Minibinder mutants against an Escherichia coli ISAs1 family transposase

Target, the ISAs1 family transposase (possibly a single domain of it): MELKKLMEHISIIPDYRQAWKVEHKLSDILLLTICAVISGAEGWEDIEDLGETHLDFLRQYGDFENAIPVHDTIARVVSCISPAKFH

Starting binder: PGPKDVLIWIIYYFIAAGDAEELLYFLKTIGKGMKFSEKKFLKKLYKVIEEIAKKGEKDVIKEFLKALKKAGYTSKVFKKFYKKVKKLVN

Predicted structure:
Amino acid sequence: MELKKLMEHISIIPDYRQAWKVEHKLSDILLLTICAVISGAEGWEDIEDLGETHLDFLRQYGDFENAIPVHDTIARVVSCISPAKFH
Amino acid sequence: PGPKDVLIWIIYYFIAAGDAEELLYFLKTIGKGMKFSEKKFLKKLYKVIEEIAKKGEKDVIKEFLKALKKAGYTSKVFKKFYKKVKKLVN
Repeated sequence: MELKKLMEHISIIPDYRQAWKVEHKLSDILLLTICAVISGAEGWEDIEDLGETHLDFLRQYGDFENAIPVHDTIARVVSCISPAKFH
Repeated sequence: PGPKDVLIWIIYYFIAAGDAEELLYFLKTIGKGMKFSEKKFLKKLYKVIEEIAKKGEKDVIKEFLKALKKAGYTSKVFKKFYKKVKKLVN
């Protein structure tokens, strides 16, 4: 299974942000966050450092030409798509 | 929500889509891309799942276990990981 097809699966998650002002797609932010979490991220600030460590991998499957988003942006995006449906 | 909640969302989205086997391949592909051995990757993943269990989110862990069993992965390292995760939800 190619990772490109796997990214298509997470792209079905809705992204309600205004596209014209967004530096990073929701799917790219989710990929970054999962990579960081598995690498040992404890908080949102850790994601910036861990994203830089794996930037070459991330660029293969997401748009990180503008490098890694600041952690406040990541936390805000994730908060907007709240996981209230976990039952 | 914390960063680990994103893993919870991905698990539920794959399970809801009926793609439990794809969830495992997604996570393994990420581990390989980050240059982790299978053992190191599963050790790291277990620590995240342990934190999820401590937050009381056992239902998502039960769904993850169903996905692992359905995928039929049989390596010694995976079987050990599966048993450790199962103990978290009893």

Every structure and outcome here reflects a computed view of the interface, and none comes from a laboratory measurement.

1. Binder Glu22, in helix 2, rests against target Met1 and is mutated to Thr. Modelled with the target, the mutant is seemingly a weaker binder than the starting design, which remains the running best. It cannot be placed reliably on the target, so its contacts offer no explanation.

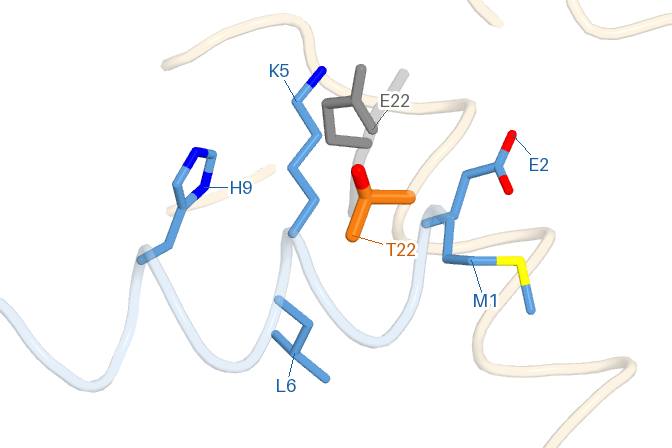
Glu22 to Thr, with the old side chain gray, the new one orange, and target Met1, Glu2, Lys5, Leu6 and His9 blue. The close-ups each come from a single predicted structure, whose polar contacts are dashed; the text goes by what most predictions agree on, which may be fewer bonds.

2. Binder Ile30, in helix 2, packs against target Leu31 and Cys35. After Ile30 to Asp, the binder is predicted to lose affinity, so Ile stays. No dependable complex emerges, but a charge is probably costly to bury against these nonpolar residues.

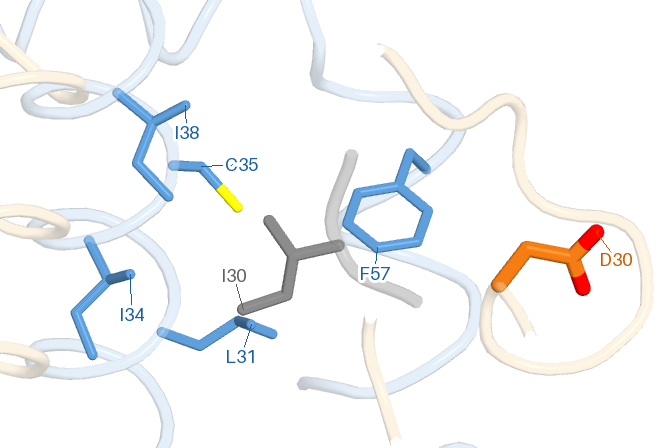
Ile30 to Asp, overlaid on the earlier design's pose, with target Leu31, Ile34, Cys35, Ile38 and Phe57.

3. Binder Pro1, in the opening loop, touches target Ser79 and makes a backbone hydrogen bond to target Trp44. It would seem that Pro1 to Val leaves predicted affinity about where it was, and Pro is retained. Val only grazes target Trp44, Val78 and Ser79, suggesting that the original contacts contribute little.

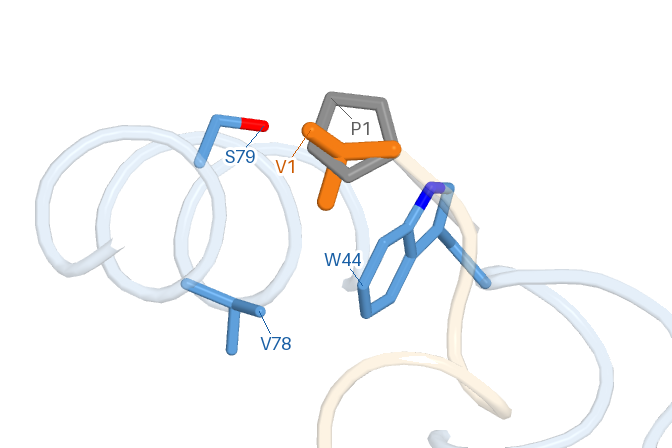
Pro1 to Val, with target Trp44, Val78 and Ser79.

4. Binder Pro1, still contacting target Trp44 and Ser79, is next mutated to Thr. Grafting this onto the running best leaves its modelled grip essentially unchanged, and Pro stays. Thr keeps the backbone hydrogen bond without the packing, so this terminal side chain appears to matter little.

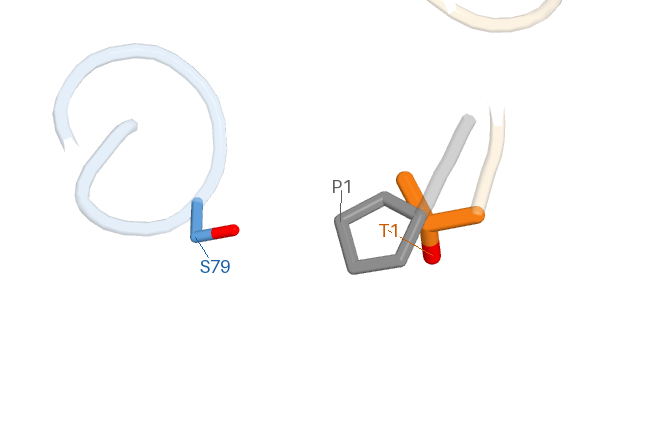
Pro1 to Thr, with target Ser79.

5. Binder Phe26, in helix 2, lies against target Leu3, Leu6, Ile10 and Ile34. The Phe26 to Tyr mutant is modelled as a far stronger binder and becomes the running best. Tyr contacts target Leu3, Lys5 and Leu6, while binder Pro3, Leu7 and Ile30 gain target Glu42, Val37 and Leu3, respectively. Binder Val6 loses target Ile34, and binder Val48 loses target Val37. The hydroxyl may favor a more exposed ring position, helping the helices settle differently.

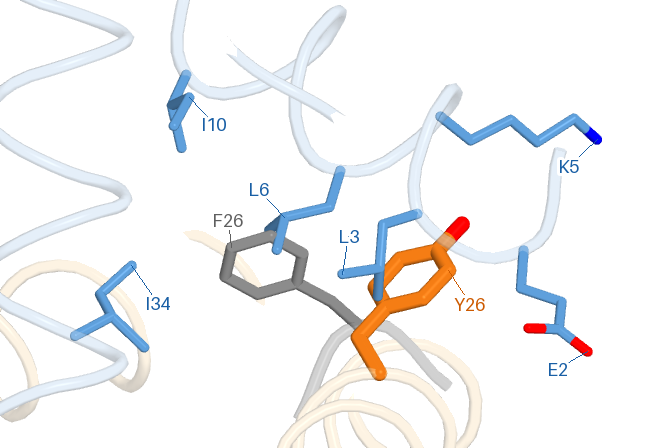
Phe26 to Tyr, with target Leu3, Lys5, Leu6, Ile10 and Ile34.

6. Binder Tyr12, in helix 1, touches target Phe86 and His87. After Tyr12 to Glu, computed affinity is on a par with the running best, which keeps Tyr. Glu merely brushes target His87, so the ring's packing seems dispensable.

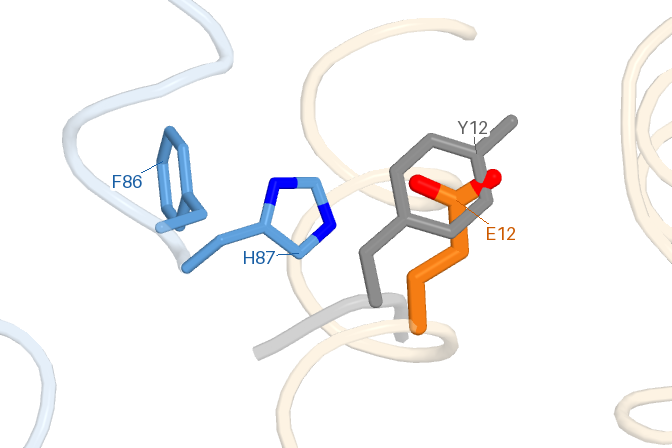
Tyr12 to Glu, with target Phe86 and His87.

7. Binder Glu22 now has only glancing contact with target Lys5 and His9. It would seem that Glu22 to Lys leaves predicted affinity lower, and the mutation is dropped. Lys skims target His9, and among other shifts binder Tyr13 loses that histidine. Since Thr also fares worse, a negative charge may be useful near target Lys5.

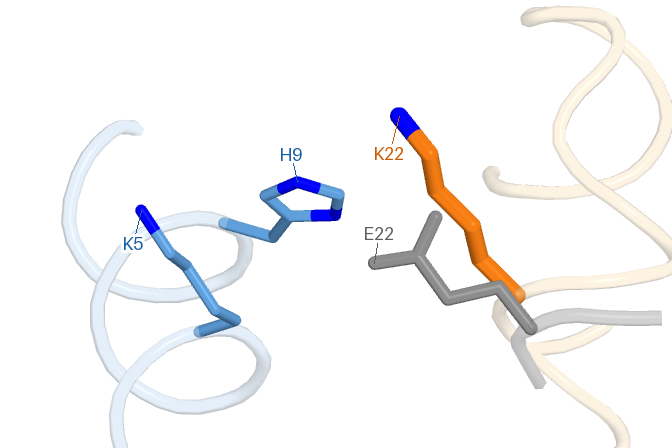
Glu22 to Lys, with target Lys5 and His9.

8. Binder Lys44, in helix 3, rests on target Ile38 and Gly40. Grafting Lys44 to Asn onto the running best improves its predicted grip, and the mutation is carried forward. Asn keeps those contacts and hydrogen bonds to the backbone of target Ile38, while binder Lys47 gains a salt bridge to target Glu42. The benefit may come from these bonds or from removing a charge beside the end of a target helix.

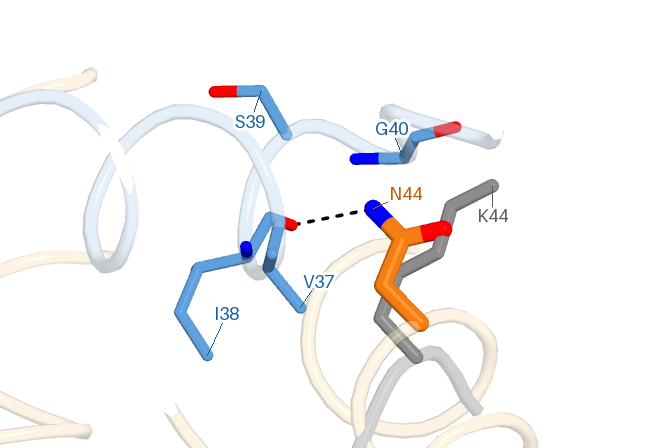
Lys44 to Asn, with target Val37, Ile38, Ser39 and Gly40.

9. Binder Phe36, in the loop after helix 2, contacts target Ile38, Ser39 and His54. In the modelled complex, the Phe36 to Leu mutant is seemingly a stronger binder, and it becomes the running best. Leu keeps target Ile38 and Ser39. Binder Tyr25 and Asn44 gain hydrogen bonds to the target backbone at Glu2 and Ser39, respectively, and binder Met34 gains a backbone hydrogen bond to target His54. The smaller side chain may allow a closer approach.

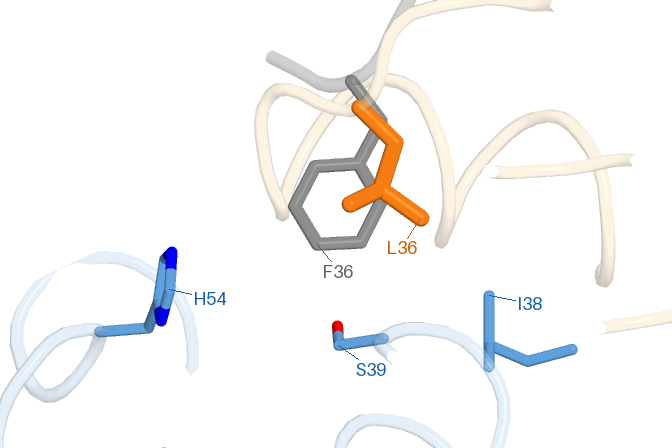
Phe36 to Leu, with target Ile38, Ser39 and His54.

10. Binder Ile30 now sits against target Leu3, Cys35 and Ile38. After Ile30 to Tyr, the binder is expected to lose affinity, so Ile is kept. Tyr reaches target Leu31, Cys35 and Tyr61, while binder Leu7 loses target Ile38 and binder Tyr26 loses target Leu3. The bulky ring probably disturbs the surrounding fit.

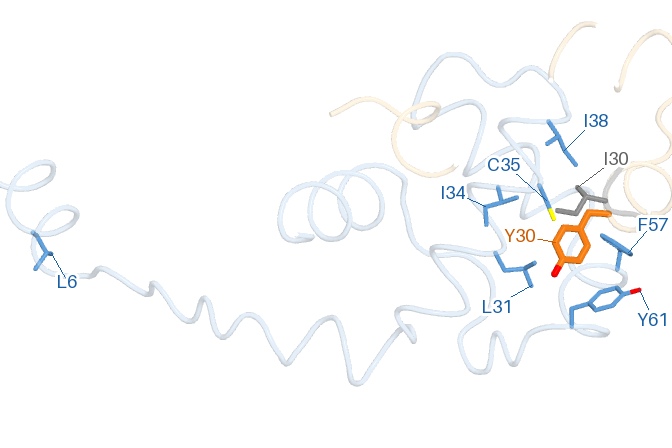
Ile30 to Tyr, with target Leu31, Cys35, Ile38 and Tyr61.

11. Binder Val6, in helix 1, packs against target Thr33 and Val78. Val6 to Asn appears to leave computed affinity lower and is set aside. Asn holds only target Thr33, and binder Pro1 loses target Ser79. A polar amide likely suits this largely nonpolar patch poorly.

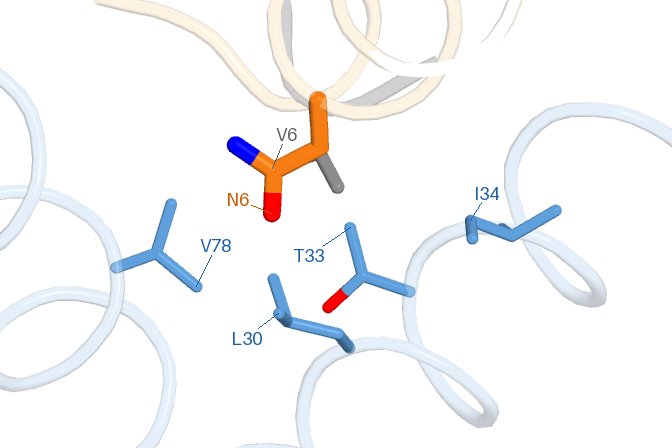
Val6 to Asn, with target Leu30, Thr33, Ile34 and Val78.

12. Binder Phe41, in helix 3, touches target Ile38. Grafting Phe41 to Ala onto the running best leaves its predicted grip much the same, and Phe remains. Ala makes no lasting target contact, but binder Leu7, Leu27, Ile30 and Leu36 may cover that isoleucine well enough.

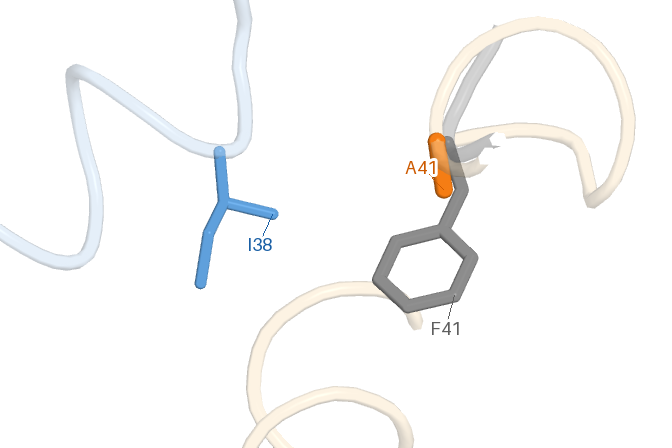
Phe41 to Ala, with target Ile38.

13. Binder Phe14, in helix 1, lies on target Leu6 and His9. The modelled Phe14 to Leu mutant is seemingly no different as a binder and is not adopted. Leu keeps only target His9, to which binder Glu22 now hydrogen bonds, and binder Val6 gains target Leu30 and Ile34. These additions may offset the lost packing.

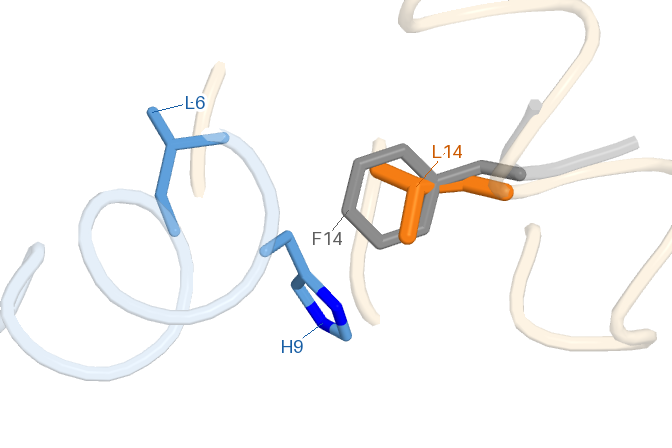
Phe14 to Leu, with target Leu6 and His9.

14. Binder Pro3, early in helix 1, nestles against target Gly43, Trp44 and Ile47. After Pro3 to Ile, the binder shows a predicted loss in affinity, and Pro stays. Ile keeps these partners and adds target Thr33, Val37 and Ala41, so its contacts do not explain the loss. Proline's compact, rigid ring may better suit the start of the helix.

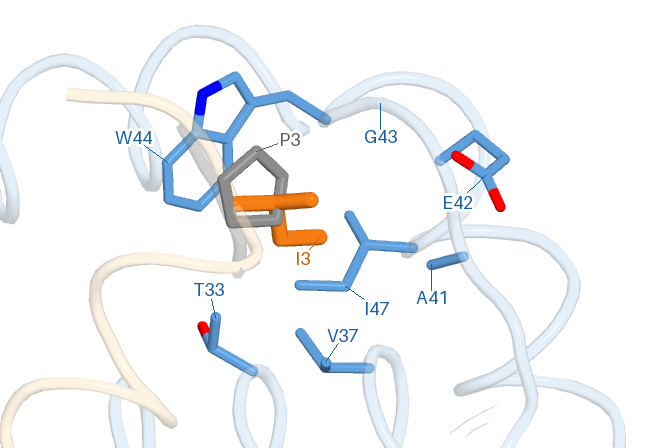
Pro3 to Ile, with target Thr33, Val37, Ala41, Gly43, Trp44 and Ile47.

15. Binder Asn44 touches target Ile38 and Gly40 and hydrogen bonds to the target backbone at Ile38 and Ser39. It would seem that Asn44 to Phe leaves modelled affinity about where it was, so Asn is retained. Phe lies across target Ile38, Ser39 and Gly40 without those bonds. Packing may replace them, or the main advantage of both residues may be that they lack lysine's charge.

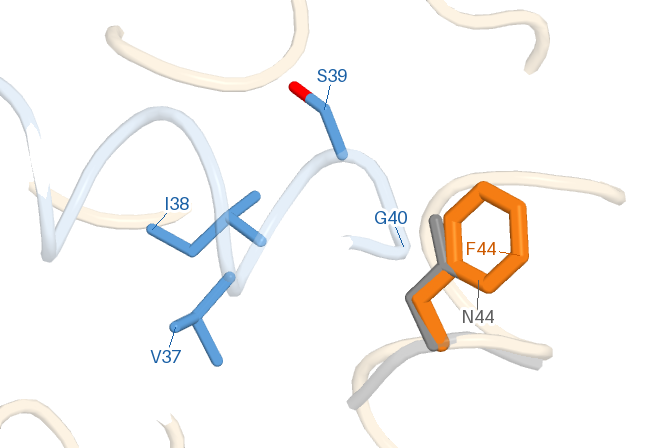
Asn44 to Phe, with target Val37, Ile38, Ser39 and Gly40.

16. Binder Pro3, against target Gly43, Trp44 and Ile47, is mutated to Met. Grafting this onto the running best loosens its predicted grip, and Pro is kept. Met adds target Ala41 and Glu42, while binder Tyr13 loses target Phe86. As with Ile, wider contact apparently cannot replace proline's shape.

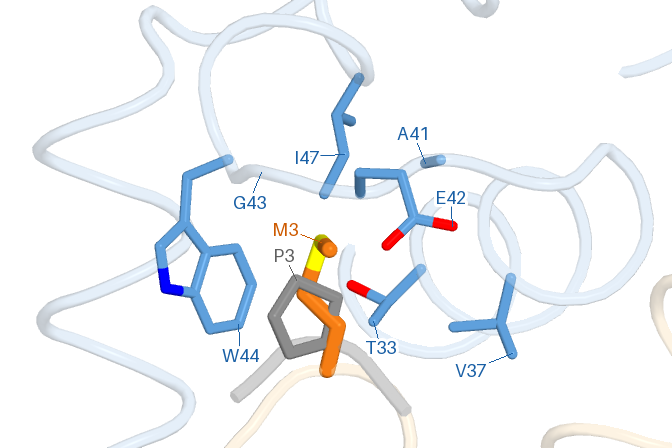
Pro3 to Met, with target Ala41, Glu42, Gly43, Trp44 and Ile47.

17. Binder Met34, in helix 2, contacts target Cys35, His54 and Phe57, with a backbone hydrogen bond to that histidine. The Met34 to Gln mutant is modelled as a weaker binder and is not kept. Gln retains the packing partners but hydrogen bonds instead to target Ser39 and the backbone of target Cys35. Binder Leu27 loses target Ile38, and binder Leu36 loses target Ser39. The new bonds may not repay the cost of burying an amide.

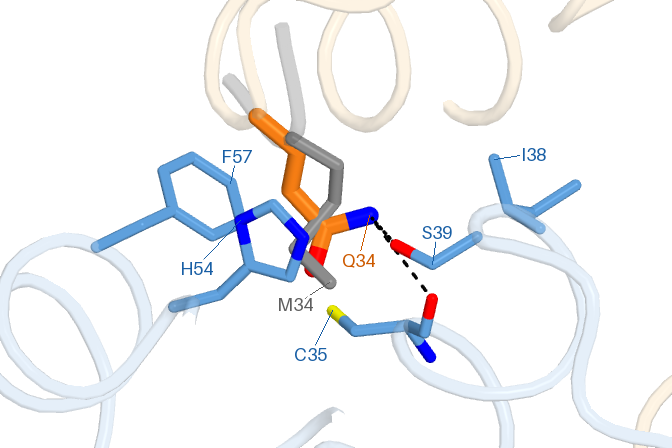
Met34 to Gln, with target Cys35, Ile38, Ser39, His54 and Phe57.

The best design overall combines Phe26 to Tyr, Lys44 to Asn and Phe36 to Leu, and is predicted to bind far better than the start, with a confidently modelled interface.

Final binder: PGPKDVLIWIIYYFIAAGDAEELLYYLKTIGKGMKLSEKKFLKNLYKVIEEIAKKGEKDVIKEFLKALKKAGYTSKVFKKFYKKVKKLVN

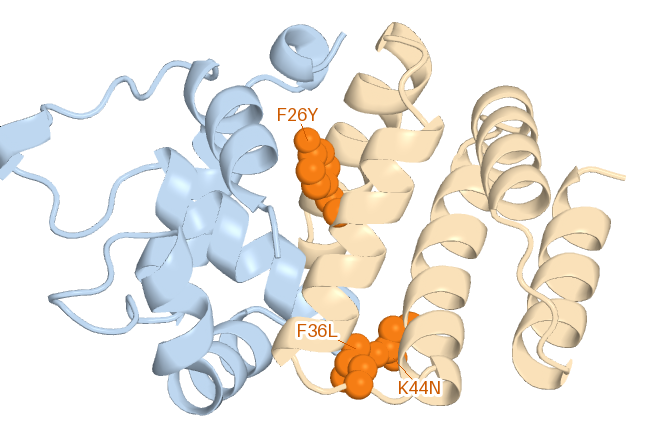
The final complex, with the target pale blue, the binder pale orange and side chains that differ from the start as orange spheres.

The predictions favor a mostly nonpolar binder face covering target Leu3, Leu6, Ile34, Cys35, Ile38, Val78 and Phe86. On the binder, they favor Tyr at 26, which brings the largest gain, along with rigid Pro at 3, small nonpolar Val at 6, and aliphatic side chains at Ile30, Met34 and Leu36. Glu is preferred at 22, and uncharged Asn or Phe at 44. Binder Lys4 and Lys47 form modelled salt bridges with target Glu42, though neither is tested by mutation, and binder positions 1, 12, 14 and 41 tolerate the substitutions tried.

The predictions disfavor polar replacements at binder positions 6, 30 and 34, larger side chains at 3 and 30, Thr at 22, and Lys at 22 or 44. Extra contacts alone are a poor guide to predicted affinity, which seems to depend more on each side chain fitting without disturbing its neighbors.